Fitting an antibody Fv to a MerR family regulator

This site posed a mixed chemical problem. Arginines that needed polar partners lay beside aromatic and aliphatic side chains suited to burial, so a binder had to accommodate both on a largely helical surface. The target was a MerR family DNA-binding transcriptional regulator from a Myxococcales bacterium, possibly a single domain of it.

Target sequence: MANSDSPKLTLDLDEAPRWITTAEAAQIARVTVRTVRRWISVGYIRASKPAGGRVLIDRDSLRAFIEDSAA

Starting Fv: VH: QVQLQQSGTELKKPGASVKISCKATGYTSTRDTIEWIKQRPGHGLEWIGEINPNNGGANYNENFKGKATFTANTSSNTVYMQLSSLTSEDSAVYYCARSNPLTDETYWGQGTLVTVSA VL: DIVMTQSQKFMSTSVGDRVSVTCKASQNIGNKLAWYQEKPGQSPKTLIYSATTRASGVPDRFTGSASGTDFTLTITNVQSEDLAEYFCQQEDGTPFTFGGGTKLEIK

Co-folded model of the target and the binder:
Amino acid sequence: MANSDSPKLTLDLDEAPRWITTAEAAQIARVTVRTVRRWISVGYIRASKPAGGRVLIDRDSLRAFIEDSAA
Amino acid sequence: QVQLQQSGTELKKPGASVKISCKATGYTSTRDTIEWIKQRPGHGLEWIGEINPNNGGANYNENFKGKATFTANTSSNTVYMQLSSLTSEDSAVYYCARSNPLTDETYWGQGTLVTVSA
Amino acid sequence: DIVMTQSQKFMSTSVGDRVSVTCKASQNIGNKLAWYQEKPGQSPKTLIYSATTRASGVPDRFTGSASGTDFTLTITNVQSEDLAEYFCQQEDGTPFTFGGGTKLEIK
Repeated sequence: MANSDSPKLTLDLDEAPRWITTAEAAQIARVTVRTVRRWISVGYIRASKPAGGRVLIDRDSLRAFIEDSAA
Repeated sequence: QVQLQQSGTELKKPGASVKISCKATGYTSTRDTIEWIKQRPGHGLEWIGEINPNNGGANYNENFKGKATFTANTSSNTVYMQLSSLTSEDSAVYYCARSNPLTDETYWGQGTLVTVSA
Repeated sequence: DIVMTQSQKFMSTSVGDRVSVTCKASQNIGNKLAWYQEKPGQSPKTLIYSATTRASGVPDRFTGSASGTDFTLTITNVQSEDLAEYFCQQEDGTPFTFGGGTKLEIK
């Protein structure tokens, strides 16, 4: 049994860390990183950039966005 | 039923500004983005930008930075676009549209004609 | 910017025919492609979003398809009310650029 890499499903957000990368968010939502960056820039999902680090996305905000927008 | 109602035709002189409104009527989603599109005869359609009406977050086409500014009034379900320093190149029909930000399904307003002439 | 090319500016067809309107993206845009219909004197109307998903109320004779960066709107059993200009738009990267449009005339 592979332990790492089924294709990402949006329903699997509960297994993701609280803070995920833009690439991970894109994989989960099945969109490009460019689309995830757009969602951040217009405030649909919450992101944080620790000093010296990369942009991280609040997994719970991504879940809420997907669930609310799919309805 | 009309879901987006735009303000009416504008006749302006060069150098003026104009503010176009886009009001959602009937049922609206709290998650929808409002986009603005310019249609000029012979030049096709140009995307001006988008605004999240709940928090004012916006993306602008670089070609319209300094020209277009978006604001929103959430209590009235209305988004505005202001065009500044008008020239004849700004004469066009301007559409607002609402889009589902996950799927990009889009609904268009009726358009607003802006005419700029001396 | 992502360039969207509709190489056919003008097409003419007859009621009952099948016609395809094409659109090519200058780079991979995934499925972030919409087709719009603009009838004379009317604002644009969404036909297809997410490359292949028919918008609510759109007849099933309108079909979207994709192969790589090549996108196609197919209209089967063309009706006289299909007289319109058809535009594609990509929604993968800002600015969300449009194709130049294809005007369909019905004989």

Every structure and outcome here was computed rather than measured, by modelling complexes and comparing their predicted interfaces. HC and LC mark the binder's heavy and light chains, each numbered sequentially rather than by an antibody scheme. Each variant was built on, and compared with, the best design so far, called the incumbent.

In the starting model, HC Pro101 and HC Leu102 in CDR-H3 covered the hydrophobic patch around target Trp39 and Phe65. HC Glu50 and HC Asp104 formed salt bridges with target Arg38, LC Asp92 with target Arg34, and HC Arg31 with target Asp68.

The first edit, HC Leu102 to Phe, was predicted to impair binding. Leucine had nestled against target Trp39, Phe65, Ile66, Ser69 and Ala70, and phenylalanine kept these neighbors except Ala70. The larger, flat ring probably matched the shape of the patch less well, despite being hydrophobic.

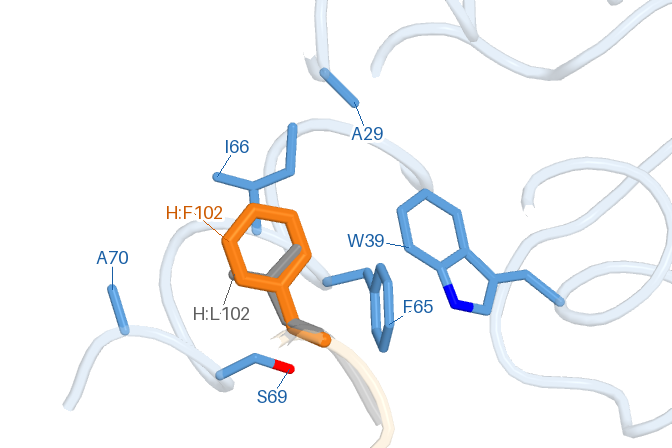
HC Leu102 to Phe is shown near target Trp39, Phe65, Ile66 and Ala70, with the old side chain gray, the new one orange and target residues blue. Dashes in these pictures mark polar contacts in a single prediction; the text goes by what most predictions agree on, which may be fewer bonds.

HC Thr33 to Asn scored far below the incumbent. In CDR-H1, threonine had hydrogen-bonded to target Tyr44, including through the backbone. The variant could not be placed reliably, so its contacts were unknown, but the longer amide may have been unable to reproduce the hydroxyl's bonding geometry.

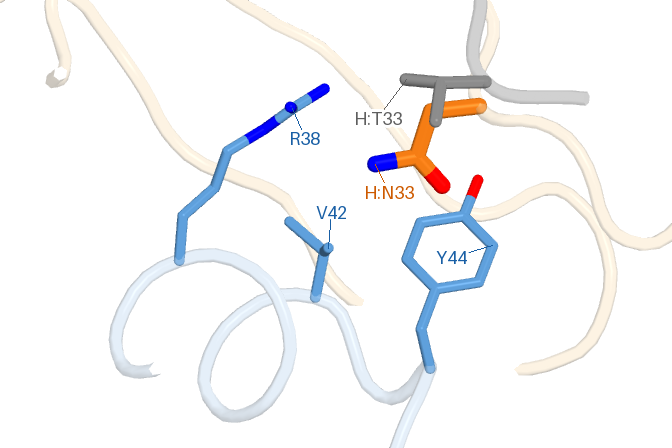
HC Thr33 to Asn is laid onto the earlier design's pose beside target Arg38, Val42 and Tyr44.

Changing LC Lys32 to Glu was expected to reduce affinity. This CDR-L1 lysine had only grazed target Val31 and Thr35. Glutamate lay against target Arg37 and formed a salt bridge with it, but the binder sat in a different pose. The new charge pair apparently did not make up for leaving the original arrangement.

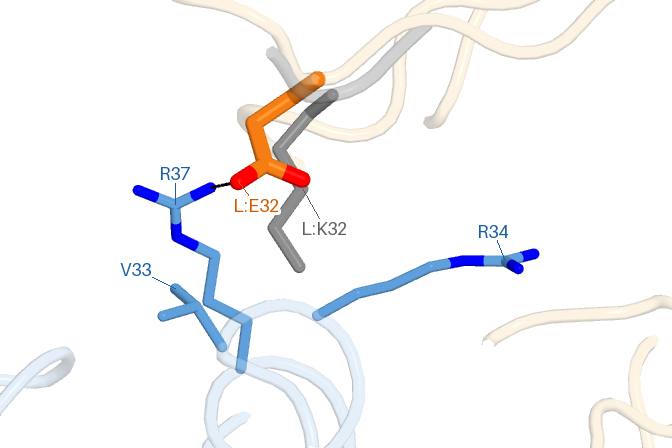
LC Lys32 to Glu appears with target Val33, Arg34 and Arg37, with the old binder laid onto the new pose.

LC Glu91 to Ser was predicted to improve binding, and this variant became the incumbent. The CDR-L3 glutamate had made no consistent contact, whereas serine lightly brushed target Thr35 and Arg38. Such faint contacts explained little. Possibly the edit removed a carboxylate that was losing access to water without gaining a partner.

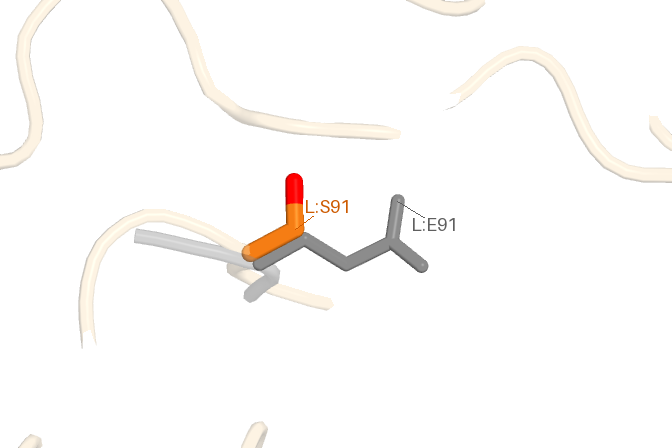
LC Glu91 to Ser is shown with no target residue close enough to draw.

With HC Gly57 to Pro, the design scored below the incumbent. Proline rested against target Val42, which the CDR-H2 glycine had scarcely reached. Its ring restricts the backbone, and that constraint may have cost more than the added packing returned.

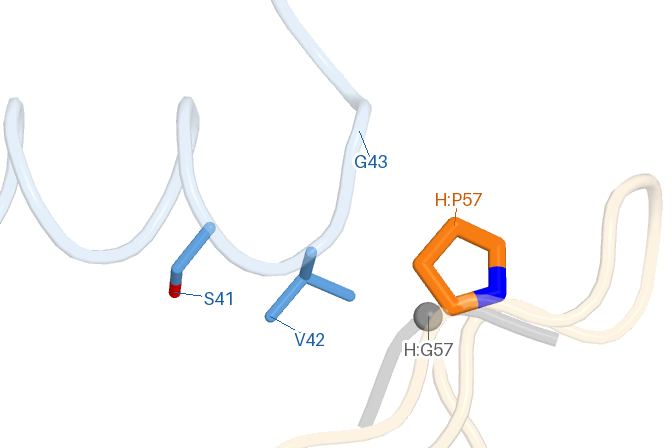
HC Gly57 to Pro is drawn beside target Ser41, Val42 and Gly43.

LC Asp92 to Thr was expected to reduce affinity. In CDR-L3, aspartate had hydrogen-bonded to target Thr32 and Thr35 and paired with the charge of Arg34. Threonine merely skimmed those residues, and a backbone hydrogen bond between LC Asn28 and target Arg34 also disappeared. In this setting, the lost polar bonds seemed to go unreplaced.

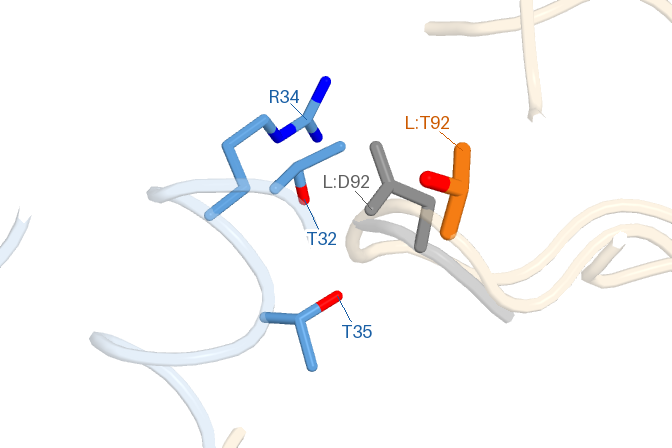
LC Asp92 to Thr appears with target Thr32, Arg34 and Thr35.

LC Gln27 to Glu scored about level with the incumbent and was not kept. A marginal contact from CDR-L1 to target Arg34 became a salt bridge. Water competes well for exposed charges, which could explain why the pair brought no net gain.

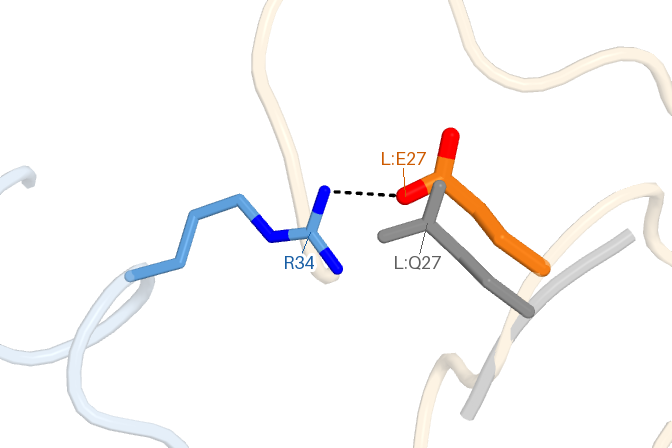
LC Gln27 to Glu is shown beside target Arg34.

Together, HC Gly57 to Leu and LC Phe96 to Ile were expected to enhance affinity, and both were carried forward. Leucine settled against target Val42, while isoleucine in CDR-L3 preserved the packing on target Arg38. Elsewhere, HC Glu35 gained a salt bridge to target Arg38, HC Leu102 gained contact with target Ala70, and LC Ile2 met target Arg34. Leucine may have supplied packing without proline's backbone constraint, although neither edit could be credited alone.

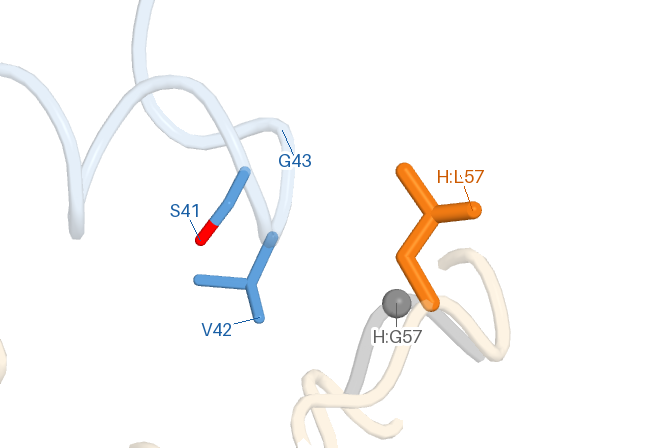
HC Gly57 to Leu is drawn with target Ser41, Val42 and Gly43.

The variant combining HC Pro101 to Leu with LC Thr94 to Arg was predicted to impair binding severely. Proline had made a backbone hydrogen bond to target Trp39 and lain against Tyr44 and Phe65, while the CDR-L3 threonine had contacted target Arg38. No dependable pose emerged for the variant. A loosened CDR-H3 and repulsion between arginines were both plausible causes, but they could not be separated.

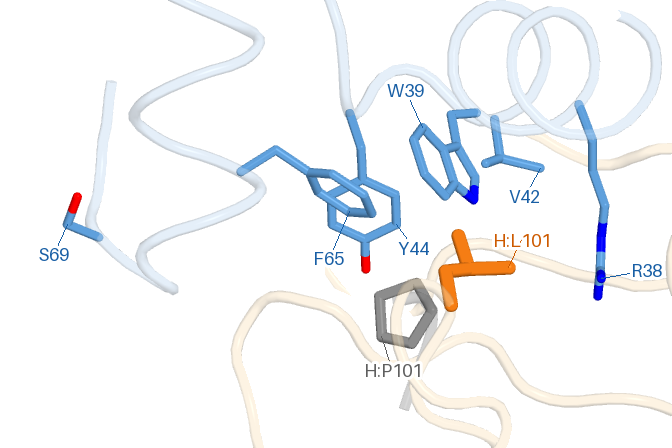
HC Pro101 to Leu appears among target Trp39, Tyr44 and Phe65.

HC Asn52 to Tyr, paired with LC Thr94 to Trp, scored far below the incumbent. In CDR-H2, tyrosine still lay against target Val42 and Tyr44 but lacked asparagine's hydrogen bond to the Val42 backbone. Tryptophan lost threonine's contact with target Arg38. The backbone bond between HC Thr33 and target Tyr44 also went, as did HC Arg31's packing on target Asp68 and the HC Glu35 salt bridge. One or both bulky rings may have displaced neighboring loops.

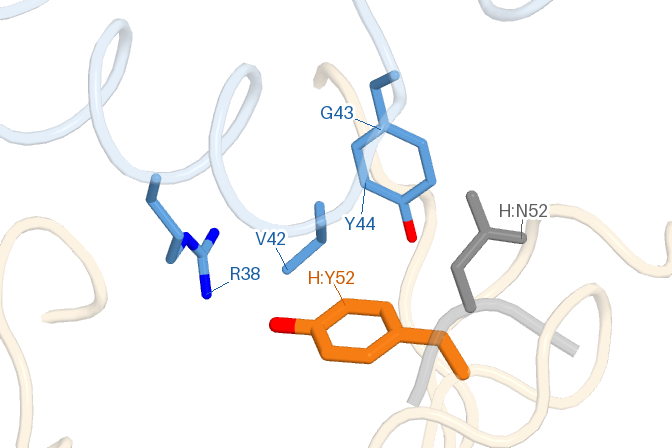
HC Asn52 to Tyr is shown near target Val42, Gly43 and Tyr44.

Editing HC Asn100 to Phe was expected to reduce affinity sharply. Asparagine had hydrogen-bonded to the backbone of target Ser69, which a phenyl ring cannot do. Phenylalanine found no lasting contact, and HC Leu102 lost target Ala70, suggesting that the bond had helped seat CDR-H3.

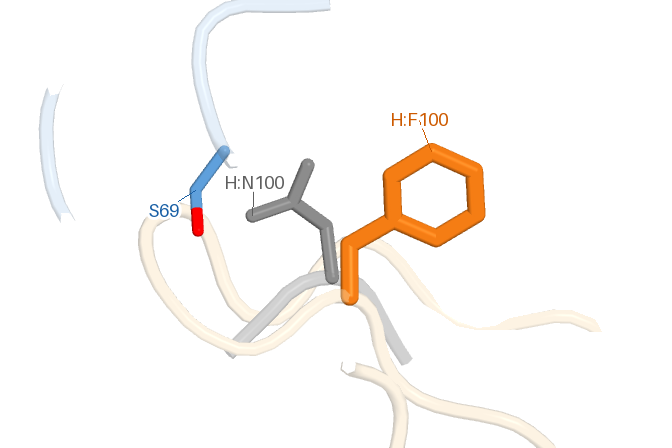
HC Asn100 to Phe is drawn beside target Ser69.

For LC Lys32 to Gly, the prediction was greatly impaired binding. The faint contacts with target Val31 and Thr35 vanished. So did the HC Glu35 salt bridge and the packing of HC Arg31 on target Phe65 and HC Leu102 on target Ala70. These distant losses suggested that lysine helped to position the Fv as a whole.

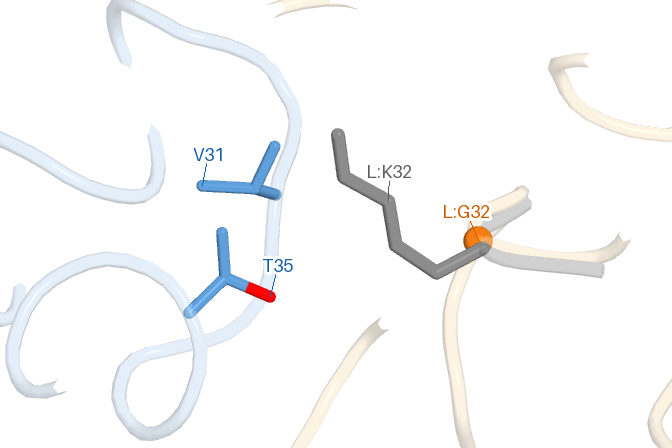
LC Lys32 to Gly appears with target Val31 and Thr35.

LC Gly30 to Ala, combined with LC Asp92 to Thr, scored above the incumbent and replaced it. In CDR-L1, alanine extended glycine's glancing contact with target Thr32 to Arg30 and Val31. Threonine gave up the salt bridge to target Arg34, but this time it kept the hydrogen bonds to Thr32 and Thr35, including the backbone ones. Target Arg34 gained a backbone hydrogen bond with LC Thr94 and lost the one with LC Asn28. Since the threonine edit alone had scored lower earlier, its effect appeared to depend on the alanine, the edits adopted in between, or both.

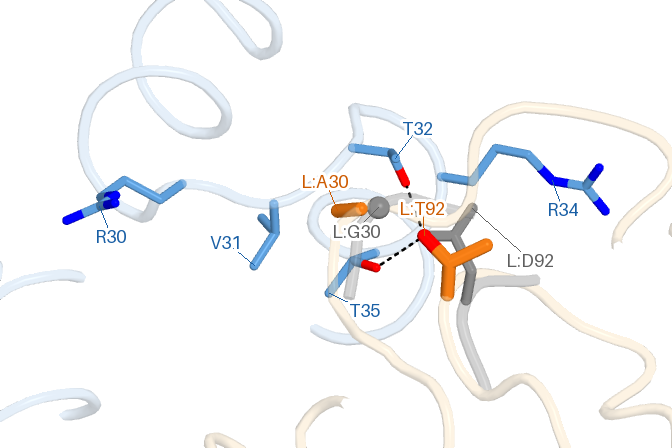
LC Gly30 to Ala and LC Asp92 to Thr are shown with target Arg30, Val31, Thr32, Arg34 and Thr35.

LC Lys32 to Pro was predicted to impair binding markedly. Proline lost lysine's light touch on target Val31 and Thr35, too small a change to explain the result. With glutamate and glycine also disfavored, lysine may have mattered for loop shape or local charge balance.

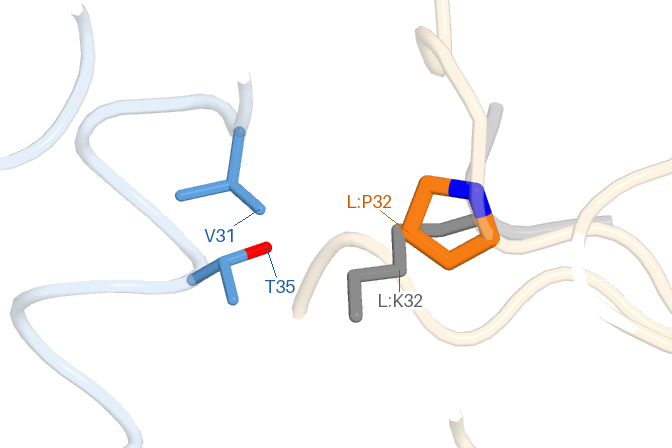
LC Lys32 to Pro is drawn near target Val31 and Thr35.

Pairing HC Leu102 to Ile with LC Thr92 to Ile was expected to reduce affinity greatly. HC Ile102 kept target Trp39, Phe65 and Ser69 but missed Ile66 and Ala70. LC Ile92, lacking a hydroxyl, rested on target Thr32 and Arg34 without threonine's hydrogen bonds. HC Asn100 also lost its bond to target Ser69, and LC Ile2 and LC Thr94 lost their contacts with target Arg34. Either edit could have driven the decline.

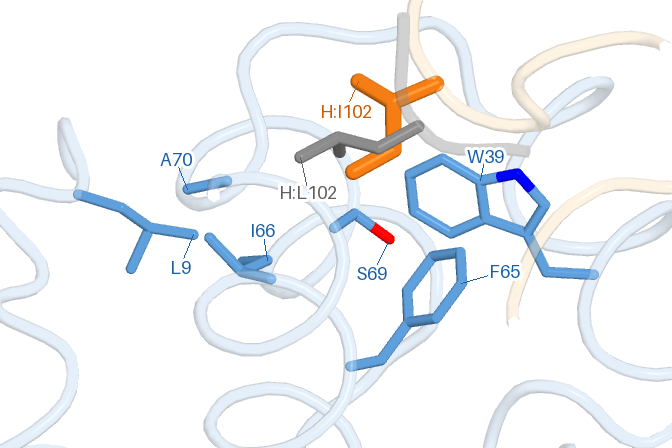
HC Leu102 to Ile appears among target Trp39, Phe65, Ile66, Ser69 and Ala70.

The best design overall carried HC Gly57 to Leu, LC Gly30 to Ala, LC Glu91 to Ser, LC Asp92 to Thr and LC Phe96 to Ile. It scored far above the start, and its interface was modelled with confidence.

Final Fv: VH: QVQLQQSGTELKKPGASVKISCKATGYTSTRDTIEWIKQRPGHGLEWIGEINPNNGLANYNENFKGKATFTANTSSNTVYMQLSSLTSEDSAVYYCARSNPLTDETYWGQGTLVTVSA VL: DIVMTQSQKFMSTSVGDRVSVTCKASQNIANKLAWYQEKPGQSPKTLIYSATTRASGVPDRFTGSASGTDFTLTITNVQSEDLAEYFCQQSTGTPITFGGGTKLEIK

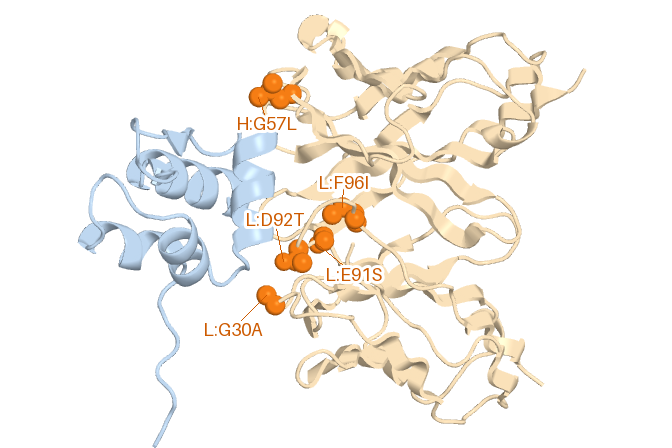
The whole final complex is shown with the target pale blue, the binder pale orange and the side chains that differ from the start as orange spheres.

On the heavy chain, the predictions favored a close hydrophobic fit framed by compact hydrogen-bonding residues. HC Pro101 and HC Leu102 covered target Trp39 and Phe65, with leucine preferred to phenylalanine at the latter binder position. HC Thr33, HC Asn52 and HC Asn100 bonded to target Tyr44, Val42 and Ser69, respectively, and HC Leu57 added aliphatic cover for Val42. The charge pairs of HC Glu50 and HC Asp104 with target Arg38, and of HC Arg31 with target Asp68, persisted but were never tested by an edit.

On the light chain, the predictions favored keeping LC Lys32 and placing a small, neutral serine at LC position 91. They also favored a hydrogen-bonding side chain at LC position 92 facing target Thr32 and Thr35, with threonine succeeding only in the design that carried LC Ala30. LC Thr94 and LC Ile96 supplied packing against target Arg38. Across both chains, the predictions argued against aromatic rings in place of small polar anchors, against the new prolines tried in the loops, and against assuming that an extra salt bridge would help.